Client: The target is a DUF1367 family protein from the Telluria group.
Target sequence: MTAIVLTKAAGGALVPVDQQAVEFLQKLKLGAGVTVEIKRNNNVAFHRKLFALANYAFECWEPGEKEYKGQQVEKQFDQFREDITILAGFYETRVRLDGTIRLIAKSWSFSSMNDAEKDRLYNSIINAVLKHIMRDMQRSDLDRIVDQLLSFT
Starting binder sequence: SYLADLERLIRRGKYLRSLGRIFFIMEKIKSRREKRRLRRIMKAYARQLKREGEYKKYRDIKRLLREL

Here is the predicted structure of the unmutated complex.
């Protein structure tokens, strides 16, 4: 039995979420009938929710113009995601060559997380966003925006 | 005003913030004049997004227009 992950798109169709699912569906002929077993995958929904929050927060984050050795440095989503994850308390420690400590953001590996761990991660990330990026916003307002973005996009 | 703030966000290229502002405005405005102005702003935004090659965002804004 082959397992792929799909998500519901506008119009009600199930569409692939990753390249593995795309490649599997491309092997099917047009008009081919298939029998499927459908199970909810809460990891996909959580993945979308956490990234919706992170992308909104990244867009709101305006660090100003930054330069290093005369070159302008632009904000990067992947670095922002790691930084907010560390600020939320989800990190590991490493020793640098100079003996100082480096913090490494934990991966957002949703396949191994239970519901309590997902809730803890989300609550910690949104609290870090509110504290460091959106200091004047209420948690309920940010929750509403994330829910609206999820149901719309 | 709400609509002027939306136009500013659109000019600055803030898509997600613009969506959030649209959701807020759709909840608050009740006058036909304000709805018509919002519709005009969203139509202009959709055309801009299409010209920029942002076809998913274009379709998203068009879908919102149908709900307005």
């Amino acid at each position: 039995m082959t397992a792929i992950v799909l998500t519901k798109a506008a119009g009600g169709a199930l569409v692939p979420v990753d390249q593995q699912a795309v490649e599997f569906l491309q092997k099917l002929k047009l008009g081919a009938g298939v029998t499927v077993e459908i199970k909810r995958n809460n990891n996909v929904a959580f993945h979308r929710k956490l990234f919706a929050l992170a992308n909104y927060a990244f867009e709101c984050w305006e660090p100003g113009e930054k330069e290093y050795k005369g070159q302008q440095v632009e904000k990067q989503f992947d670095q922002f995601r790691e930084d907010i994850t560390i600020l939320a308390g989800f990190y590991e420690t490493r020793v640098r060559l100079d003996g100082t400590i480096r913090l490494i953001a934990k991966s957002w590996s949703f396949s191994s997380m239970n519901d309590a761990e997902k809730d803890r991660l989300y609550n910690s990330i949104i609290n870090a966003v509110l504290k460091h990026i959106m200091r004047d916003m209420q948690r309920s307002d940010l929750d509403r925006i994330v829910d609206q973005l999820l149901s719309f996009t | 005003s709400y609509l002027a703030d939306l136009e500013r966000l659109i000019r600055r290229g803030k898509y997600l913030r613009s969506l959030g502002r649209i959701f807020f405005i759709m909840e608050k405005i009740k006058s036909r004049r304000e709805k018509r102005r919002l519709r005009r702003i969203m139509k202009a935004y959709a055309r801009q997004l299409k010209r920029e090659g942002e076809y998913k965002k274009y379709r998203d804004i068009k879908r919102l227009l149908r709900e307005l």

Consultant: No laboratory measurement stands behind what follows: the structures are computed models, and every effect on binding is a computational prediction.

Client: Take the starting design as the template and make Y15L/L64F. Binder Tyr15, in helix 2, bonds through its backbone to target Glu59, and binder Leu64, in helix 4, rests against target Phe152. What happens?

Consultant: A predicted loss, so the template stays as it is. Leu15 has little contact with Glu59, while Phe64 still reaches Phe152. The pose also shifts, and binder Arg12 and Lys14 both lose their salt bridges with target Glu62. Those lost charge pairs may explain the drop, but the two substitutions are not separated, so neither can be blamed alone.

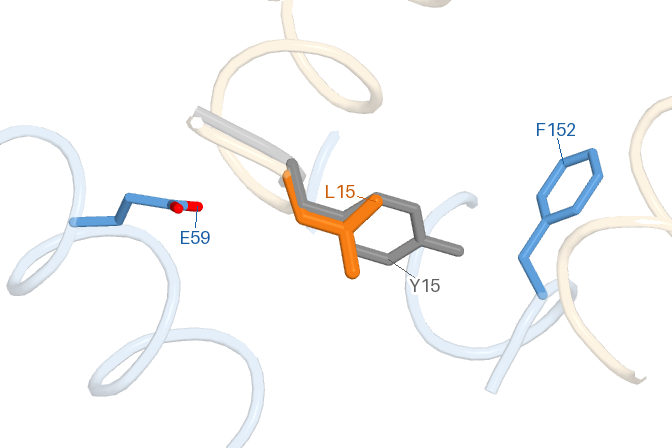
Y15L, with the old side chain in gray, the new one in orange and target residues Glu59 and Phe152 in blue. In every panel, a dashed line is a polar contact in that particular model; the text follows the consensus of the predictions, so the two can differ.

Client: Now L19F. Binder Leu19, in helix 2, sits against target Leu149 and Phe152. Does an aromatic ring do better there?

Consultant: The variant shows a predicted loss, and Leu19 is kept. The model doesn't place Phe19 reliably, so there are no new contacts to read. One inference is that the bulkier ring suits this spot less well than leucine.

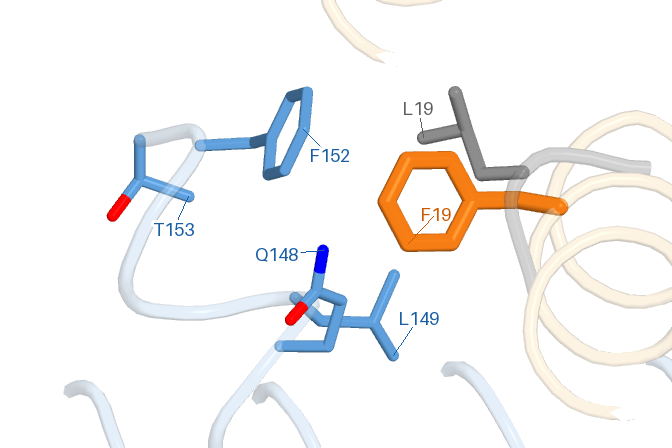
L19F, drawn with target residues Gln148, Leu149, Phe152 and Thr153.

Client: Next, R21Q/F23I, both in helix 2. Binder Arg21 has no steady contact with the target, while binder Phe23 lies against target Gln148, Leu149 and Phe152.

Consultant: Here there is a predicted gain, and both substitutions enter the template. Ile23 now meets target Ile145, Gln148 and Leu149, and Gln21 only grazes target Tyr56. As the pose shifts, binder Leu16 reaches Leu149, Arg17 reaches Glu59 and Phe24 reaches Asp141. Binder Lys14 gives up Glu59 and Glu62, but also leaves the neighborhood of target Lys75, a like charge. A smaller hydrophobic residue at 23 may fit better, though the pair is not tested apart.

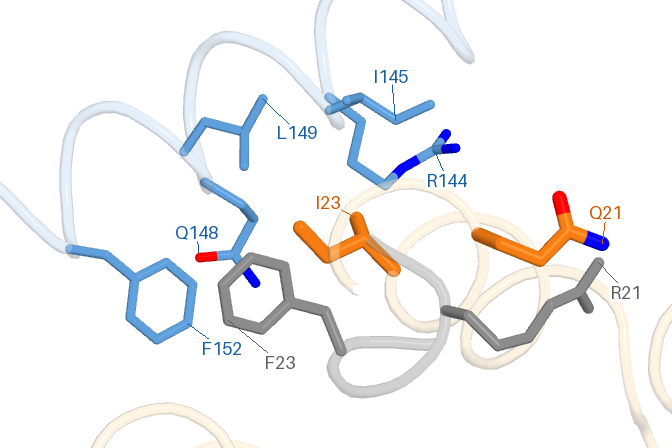
F23I and R21Q, drawn with target residues Arg144, Ile145, Gln148, Leu149 and Phe152.

Client: What about R63E in helix 4? In the current template, the side chain of binder Arg63 hydrogen-bonds to both the backbone and the side chain of target Ser151, and it also lies against Ser151 and Phe152.

Consultant: No real predicted change, and the template keeps Arg63. Glu63 holds on to Phe152 but loses Ser151. Elsewhere, binder Glu27 loses a salt bridge with target Arg144, and binder Leu64 gains contact with Gln148. The contacts alone don't explain why so much rearrangement costs so little.

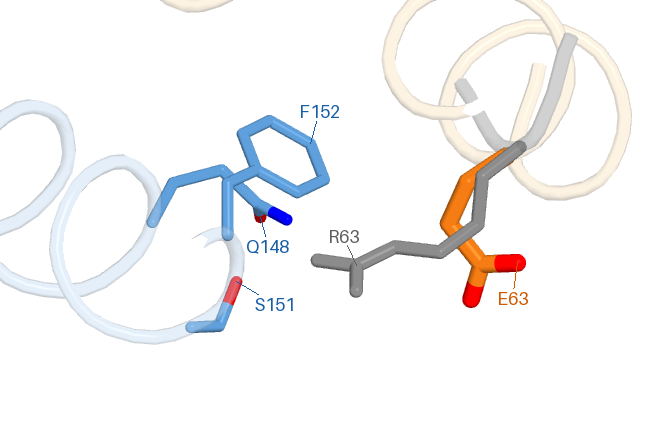
R63E, drawn with target residues Gln148, Ser151 and Phe152.

Client: Then D60N, also in helix 4. Binder Asp60 sits against target Phe152. Does removing its charge matter?

Consultant: It brings a predicted gain, and Asn60 joins the template. The contact itself is unchanged: Asn60 still sits against Phe152. Perhaps a neutral polar group is simply more at ease than a negative charge beside that aromatic ring.

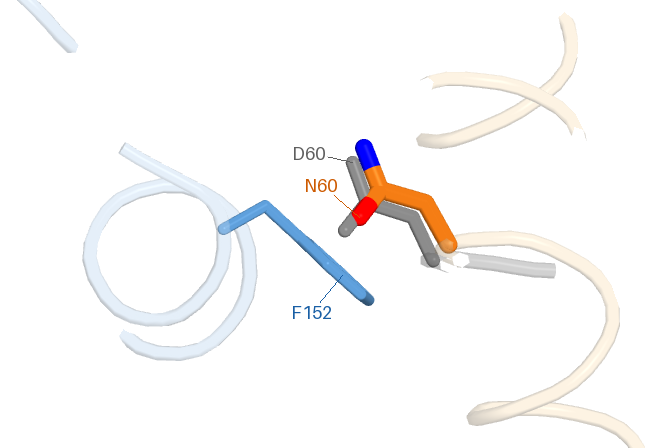
D60N, drawn with target residue Phe152.

Client: Consider R17P. Binder Arg17, near the start of helix 2, touches target Glu59 and Cys60 and forms a salt bridge with target Glu62.

Consultant: That is a large predicted loss, so Arg17 remains. Pro17 has no dependable placement in the model. Proline carries no positive charge to pair with Glu62, which is a likely part of the cost.

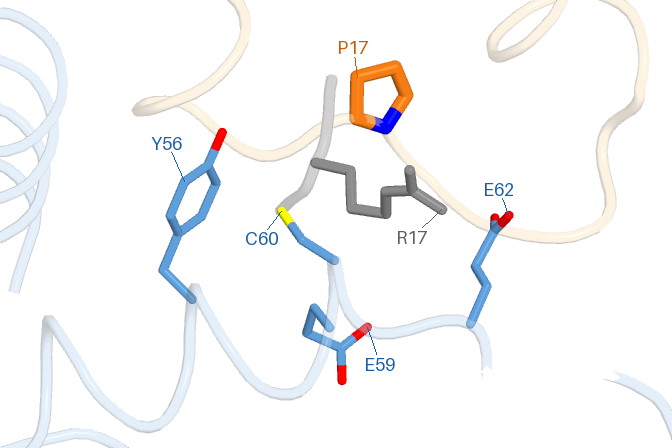
R17P, laid onto the earlier design's pose, with target residues Tyr56, Glu59, Cys60 and Glu62.

Client: Try K56F/N60K in helix 4. The side chain of binder Lys56 hydrogen-bonds to the backbone of target Phe152, and binder Asn60 rests against the same residue.

Consultant: The variant takes a large predicted loss and is dropped. Phe56 has only a glancing contact with Phe152, Lys60 still lies against it, and binder Arg63 no longer reaches Ser151. Phenylalanine's side chain cannot form the hydrogen bond that Lys56 makes, which may contribute, but the two substitutions come together and their shares are unknown.

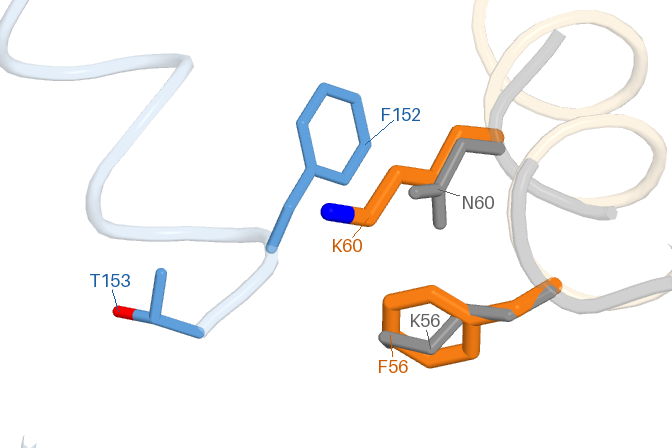
N60K and K56F, drawn with target residues Phe152 and Thr153.

Client: In helix 2, E27Q. Binder Glu27 lies alongside target Arg144, so this swaps a negative charge for a neutral group of similar size.

Consultant: Predicted binding is about level, and the template keeps Glu27. Gln27 stays alongside Arg144. The similar size may be why the contact survives; the charge seems to count for little here.

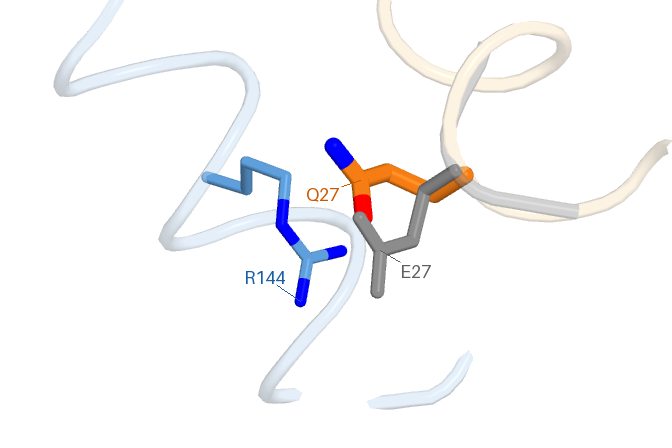
E27Q, drawn with target residue Arg144.

Client: And E67D, toward the end of helix 4? Binder Glu67 makes only marginal contact with target Gln148.

Consultant: Again, no meaningful predicted difference, and Glu67 stays. The shorter Asp67 has no lasting contact with the target. With so little contact to begin with, there is probably not much to lose.

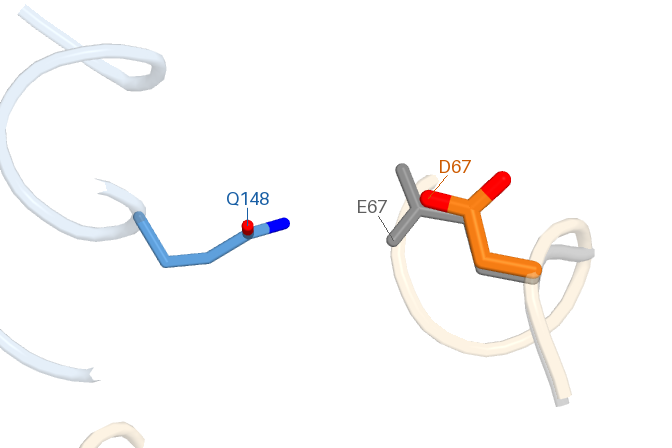
E67D, drawn with target residue Gln148.

Client: L16M swaps one hydrophobic residue for another in helix 2. Binder Leu16 touches target Tyr56, Glu59 and Leu149.

Consultant: The result is a predicted loss, and Leu16 stays. Met16 keeps Glu59 and Leu149 but misses Tyr56. Around it, binder Ile23 loses Arg144, binder Lys28 comes close to that same positive charge, and binder Glu67 gains a hydrogen bond to Gln148. The lost contact with Tyr56 and the crowding of like charges could both weigh against it.

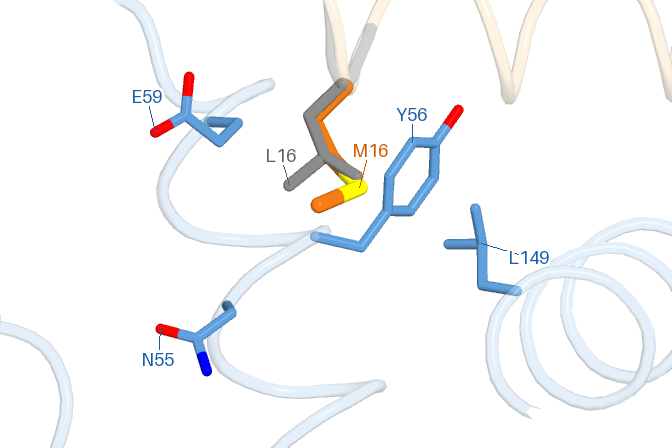
L16M, drawn with target residues Asn55, Tyr56, Glu59 and Leu149.

Client: How about R12K? Binder Arg12, in helix 1, forms a salt bridge with target Glu62, and lysine keeps the positive charge.

Consultant: Predicted binding hardly moves, so the template is unchanged. Lys12 settles into no steady contact, and the salt bridge disappears from the model. Since binder Arg17 also pairs with Glu62, the Arg12 bridge may be partly redundant.

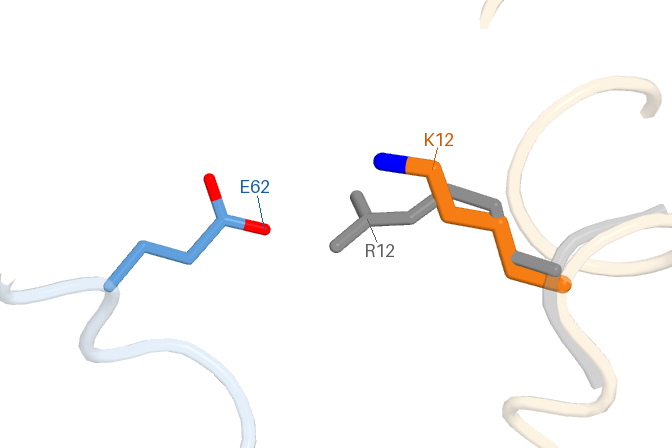
R12K, drawn with target residue Glu62.

Client: Now R17M/I23K. Binder Arg17 touches target Glu59 and Cys60 and bridges to Glu62; binder Ile23 sits against target Arg144, Ile145 and Gln148.

Consultant: A large predicted loss, and neither substitution is kept. Neither new side chain is placed with confidence. Met17 gives up the charge facing Glu62, and Lys23 brings a positive charge to a patch that includes Arg144. Either could hurt, and this variant cannot say which hurts more.

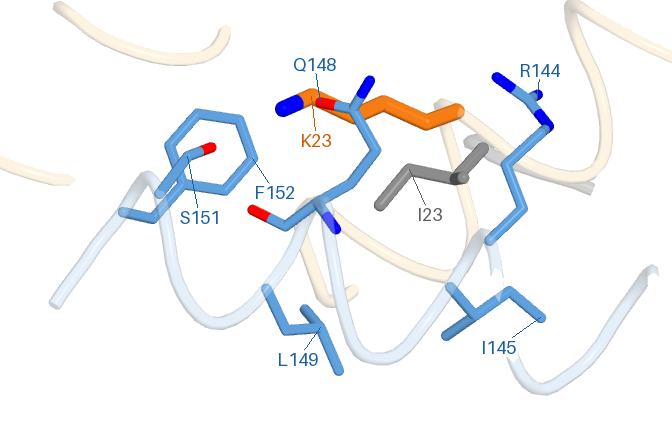
I23K, laid onto the earlier design's pose, with target residues Arg144, Ile145, Gln148, Leu149, Ser151 and Phe152.

Client: Back to position 19, with L19K. Binder Leu19 still sits against target Leu149 and Phe152.

Consultant: This one is a predicted loss, and leucine stays. Lys19 keeps Leu149 but lets go of Phe152. A charged side chain is likely a poor match for two hydrophobic neighbors.

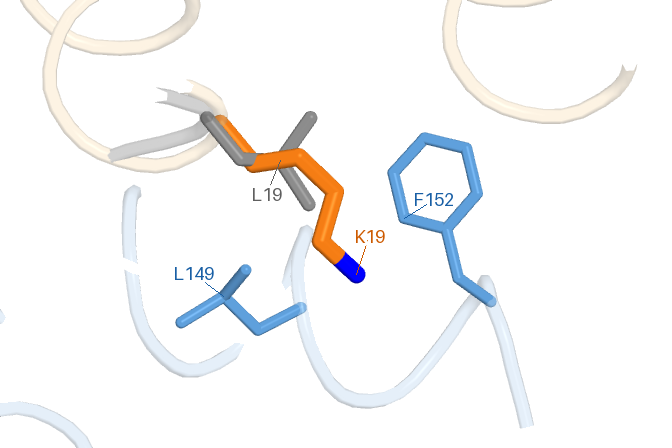
L19K, drawn with target residues Leu149 and Phe152.

Client: F24M, in helix 2? Binder Phe24 rests against target Asp141.

Consultant: Phe24 stays, because the variant shows a predicted loss. Met24 touches both Asp141 and Ile145, yet its surroundings change: binder Leu16 and Leu19 lose Leu149, and binder Lys28 loses its salt bridge with Asp141. Lys14, Tyr15 and Leu16 pick up contacts with Glu59 or Asn55. The losses around Leu149 and Asp141 plausibly outweigh those gains.

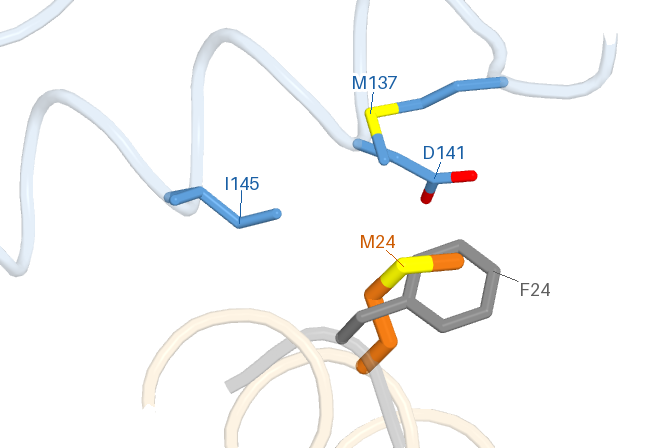
F24M, drawn with target residues Met137, Asp141 and Ile145.

Client: E27G removes a whole side chain. Binder Glu27 lies alongside target Arg144.

Consultant: The outcome is a predicted gain, and Gly27 enters the template. It has only slight contact with Arg144, so the contacts don't account for the improvement. Because E27Q changes nothing, losing the charge is not enough; having less bulk may be what helps.

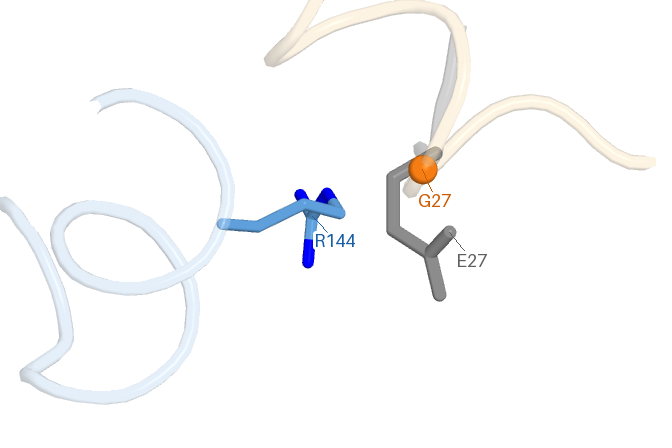
E27G, drawn with target residue Arg144.

Client: With that in place, L16F. Binder Leu16 touches target Tyr56, Glu59 and Leu149.

Consultant: Another predicted loss, so leucine holds its place. Phe16 keeps all three contacts and adds Asn55, which shows that more contact is not automatically better. The ring may be too large for this position.

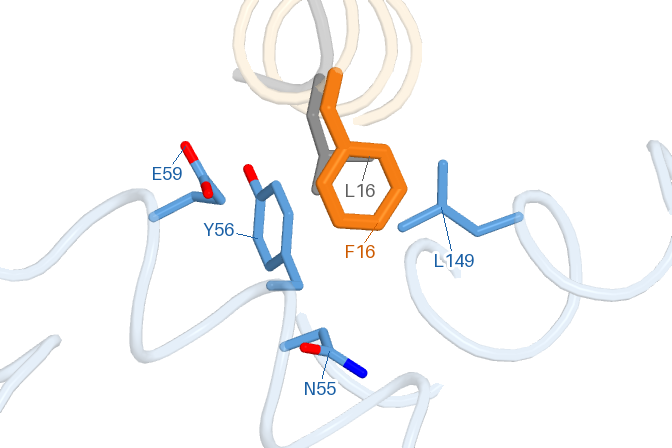
L16F, drawn with target residues Asn55, Tyr56, Glu59 and Leu149.

Client: K28R, further along helix 2? Binder Lys28 forms a salt bridge with target Asp141.

Consultant: The prediction is essentially a tie, and Lys28 stays. Arg28 forms the same salt bridge, as expected when one positive charge replaces another.

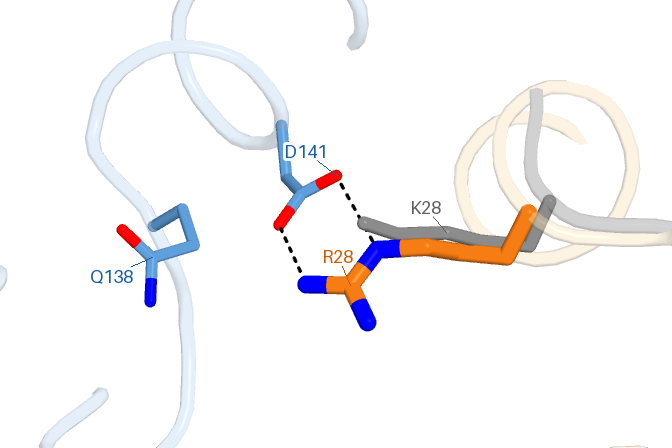
K28R, drawn with target residues Gln138 and Asp141.

Client: I23Q puts a polar residue where binder Ile23 meets target Arg144, Ile145, Gln148 and Leu149.

Consultant: It costs a large predicted loss, and isoleucine is retained. Gln23 keeps the first three contacts but loses Leu149, while binder Leu64 gains Gln148. A polar side chain probably gives up hydrophobic contact that matters here.

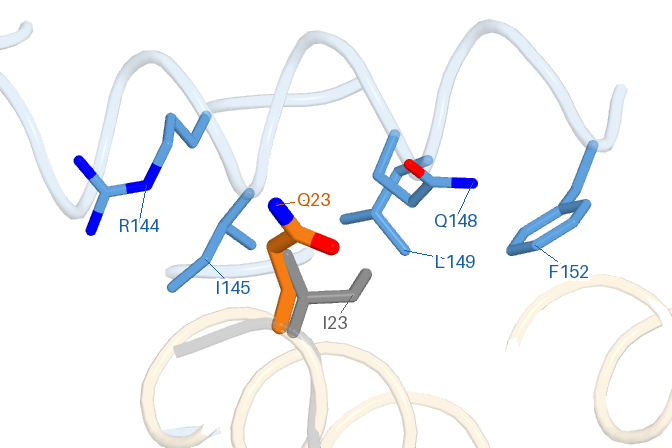
I23Q, drawn with target residues Arg144, Ile145, Gln148, Leu149 and Phe152.

Client: And Q21M/K28H? Binder Gln21 only brushes target Tyr56, and binder Lys28 has its salt bridge with target Asp141.

Consultant: No clear predicted change, and the template stands. Met21 still only brushes Tyr56. His28 replaces the salt bridge with a hydrogen bond to Asp141 and lies against it, so polar pairing may be enough there, though the two substitutions are not separated.

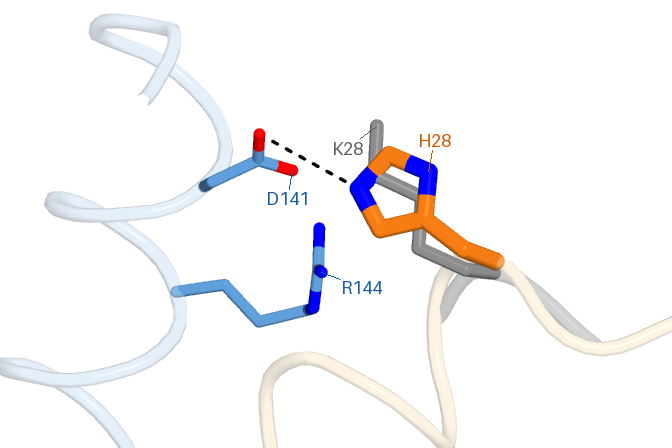
K28H, drawn with target residues Asp141 and Arg144.

Client: Which design comes out on top?

Consultant: The template with R21Q, F23I, D60N and E27G, a large predicted gain over the start.
Best design sequence: SYLADLERLIRRGKYLRSLGQIIFIMGKIKSRREKRRLRRIMKAYARQLKREGEYKKYRNIKRLLREL

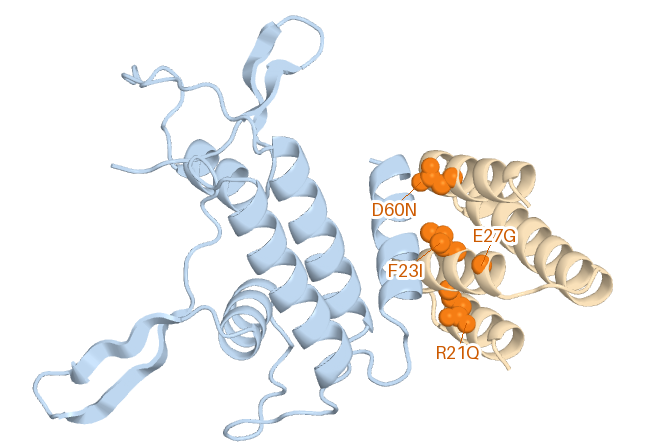
The whole complex, with the target in pale blue, the binder in pale orange and the side chains that differ from the start as orange spheres.

Client: So what does this target want from a binder?

Consultant: The predictions favor a hydrophobic stripe along helix 2, flanked by positive charges. Leucine at 16 and 19 meets Leu149, with Tyr56 beside the first and Phe152 beside the second; each replacement tried at either position is a predicted loss. Position 23 favors isoleucine: glutamine alone is a large predicted loss, and lysine fails in a paired variant. Position 24 favors phenylalanine over methionine.

At 17, the predictions favor arginine facing Glu62. Proline alone costs a lot, and methionine does too, though alongside I23K. At 28, lysine and arginine both pair with Asp141, and histidine appears tolerable.

In helix 4, asparagine at 60 is favored over aspartate beside Phe152; lysine there is tested only together with K56F. Position 27 favors glycine, for reasons the contacts leave open. Positions 12, 63 and 67 tolerate the single changes tried.

What to avoid, then, is polar or charged residues in the hydrophobic stripe, extra bulk at 16 or 19, and loss of the positive charge at 17.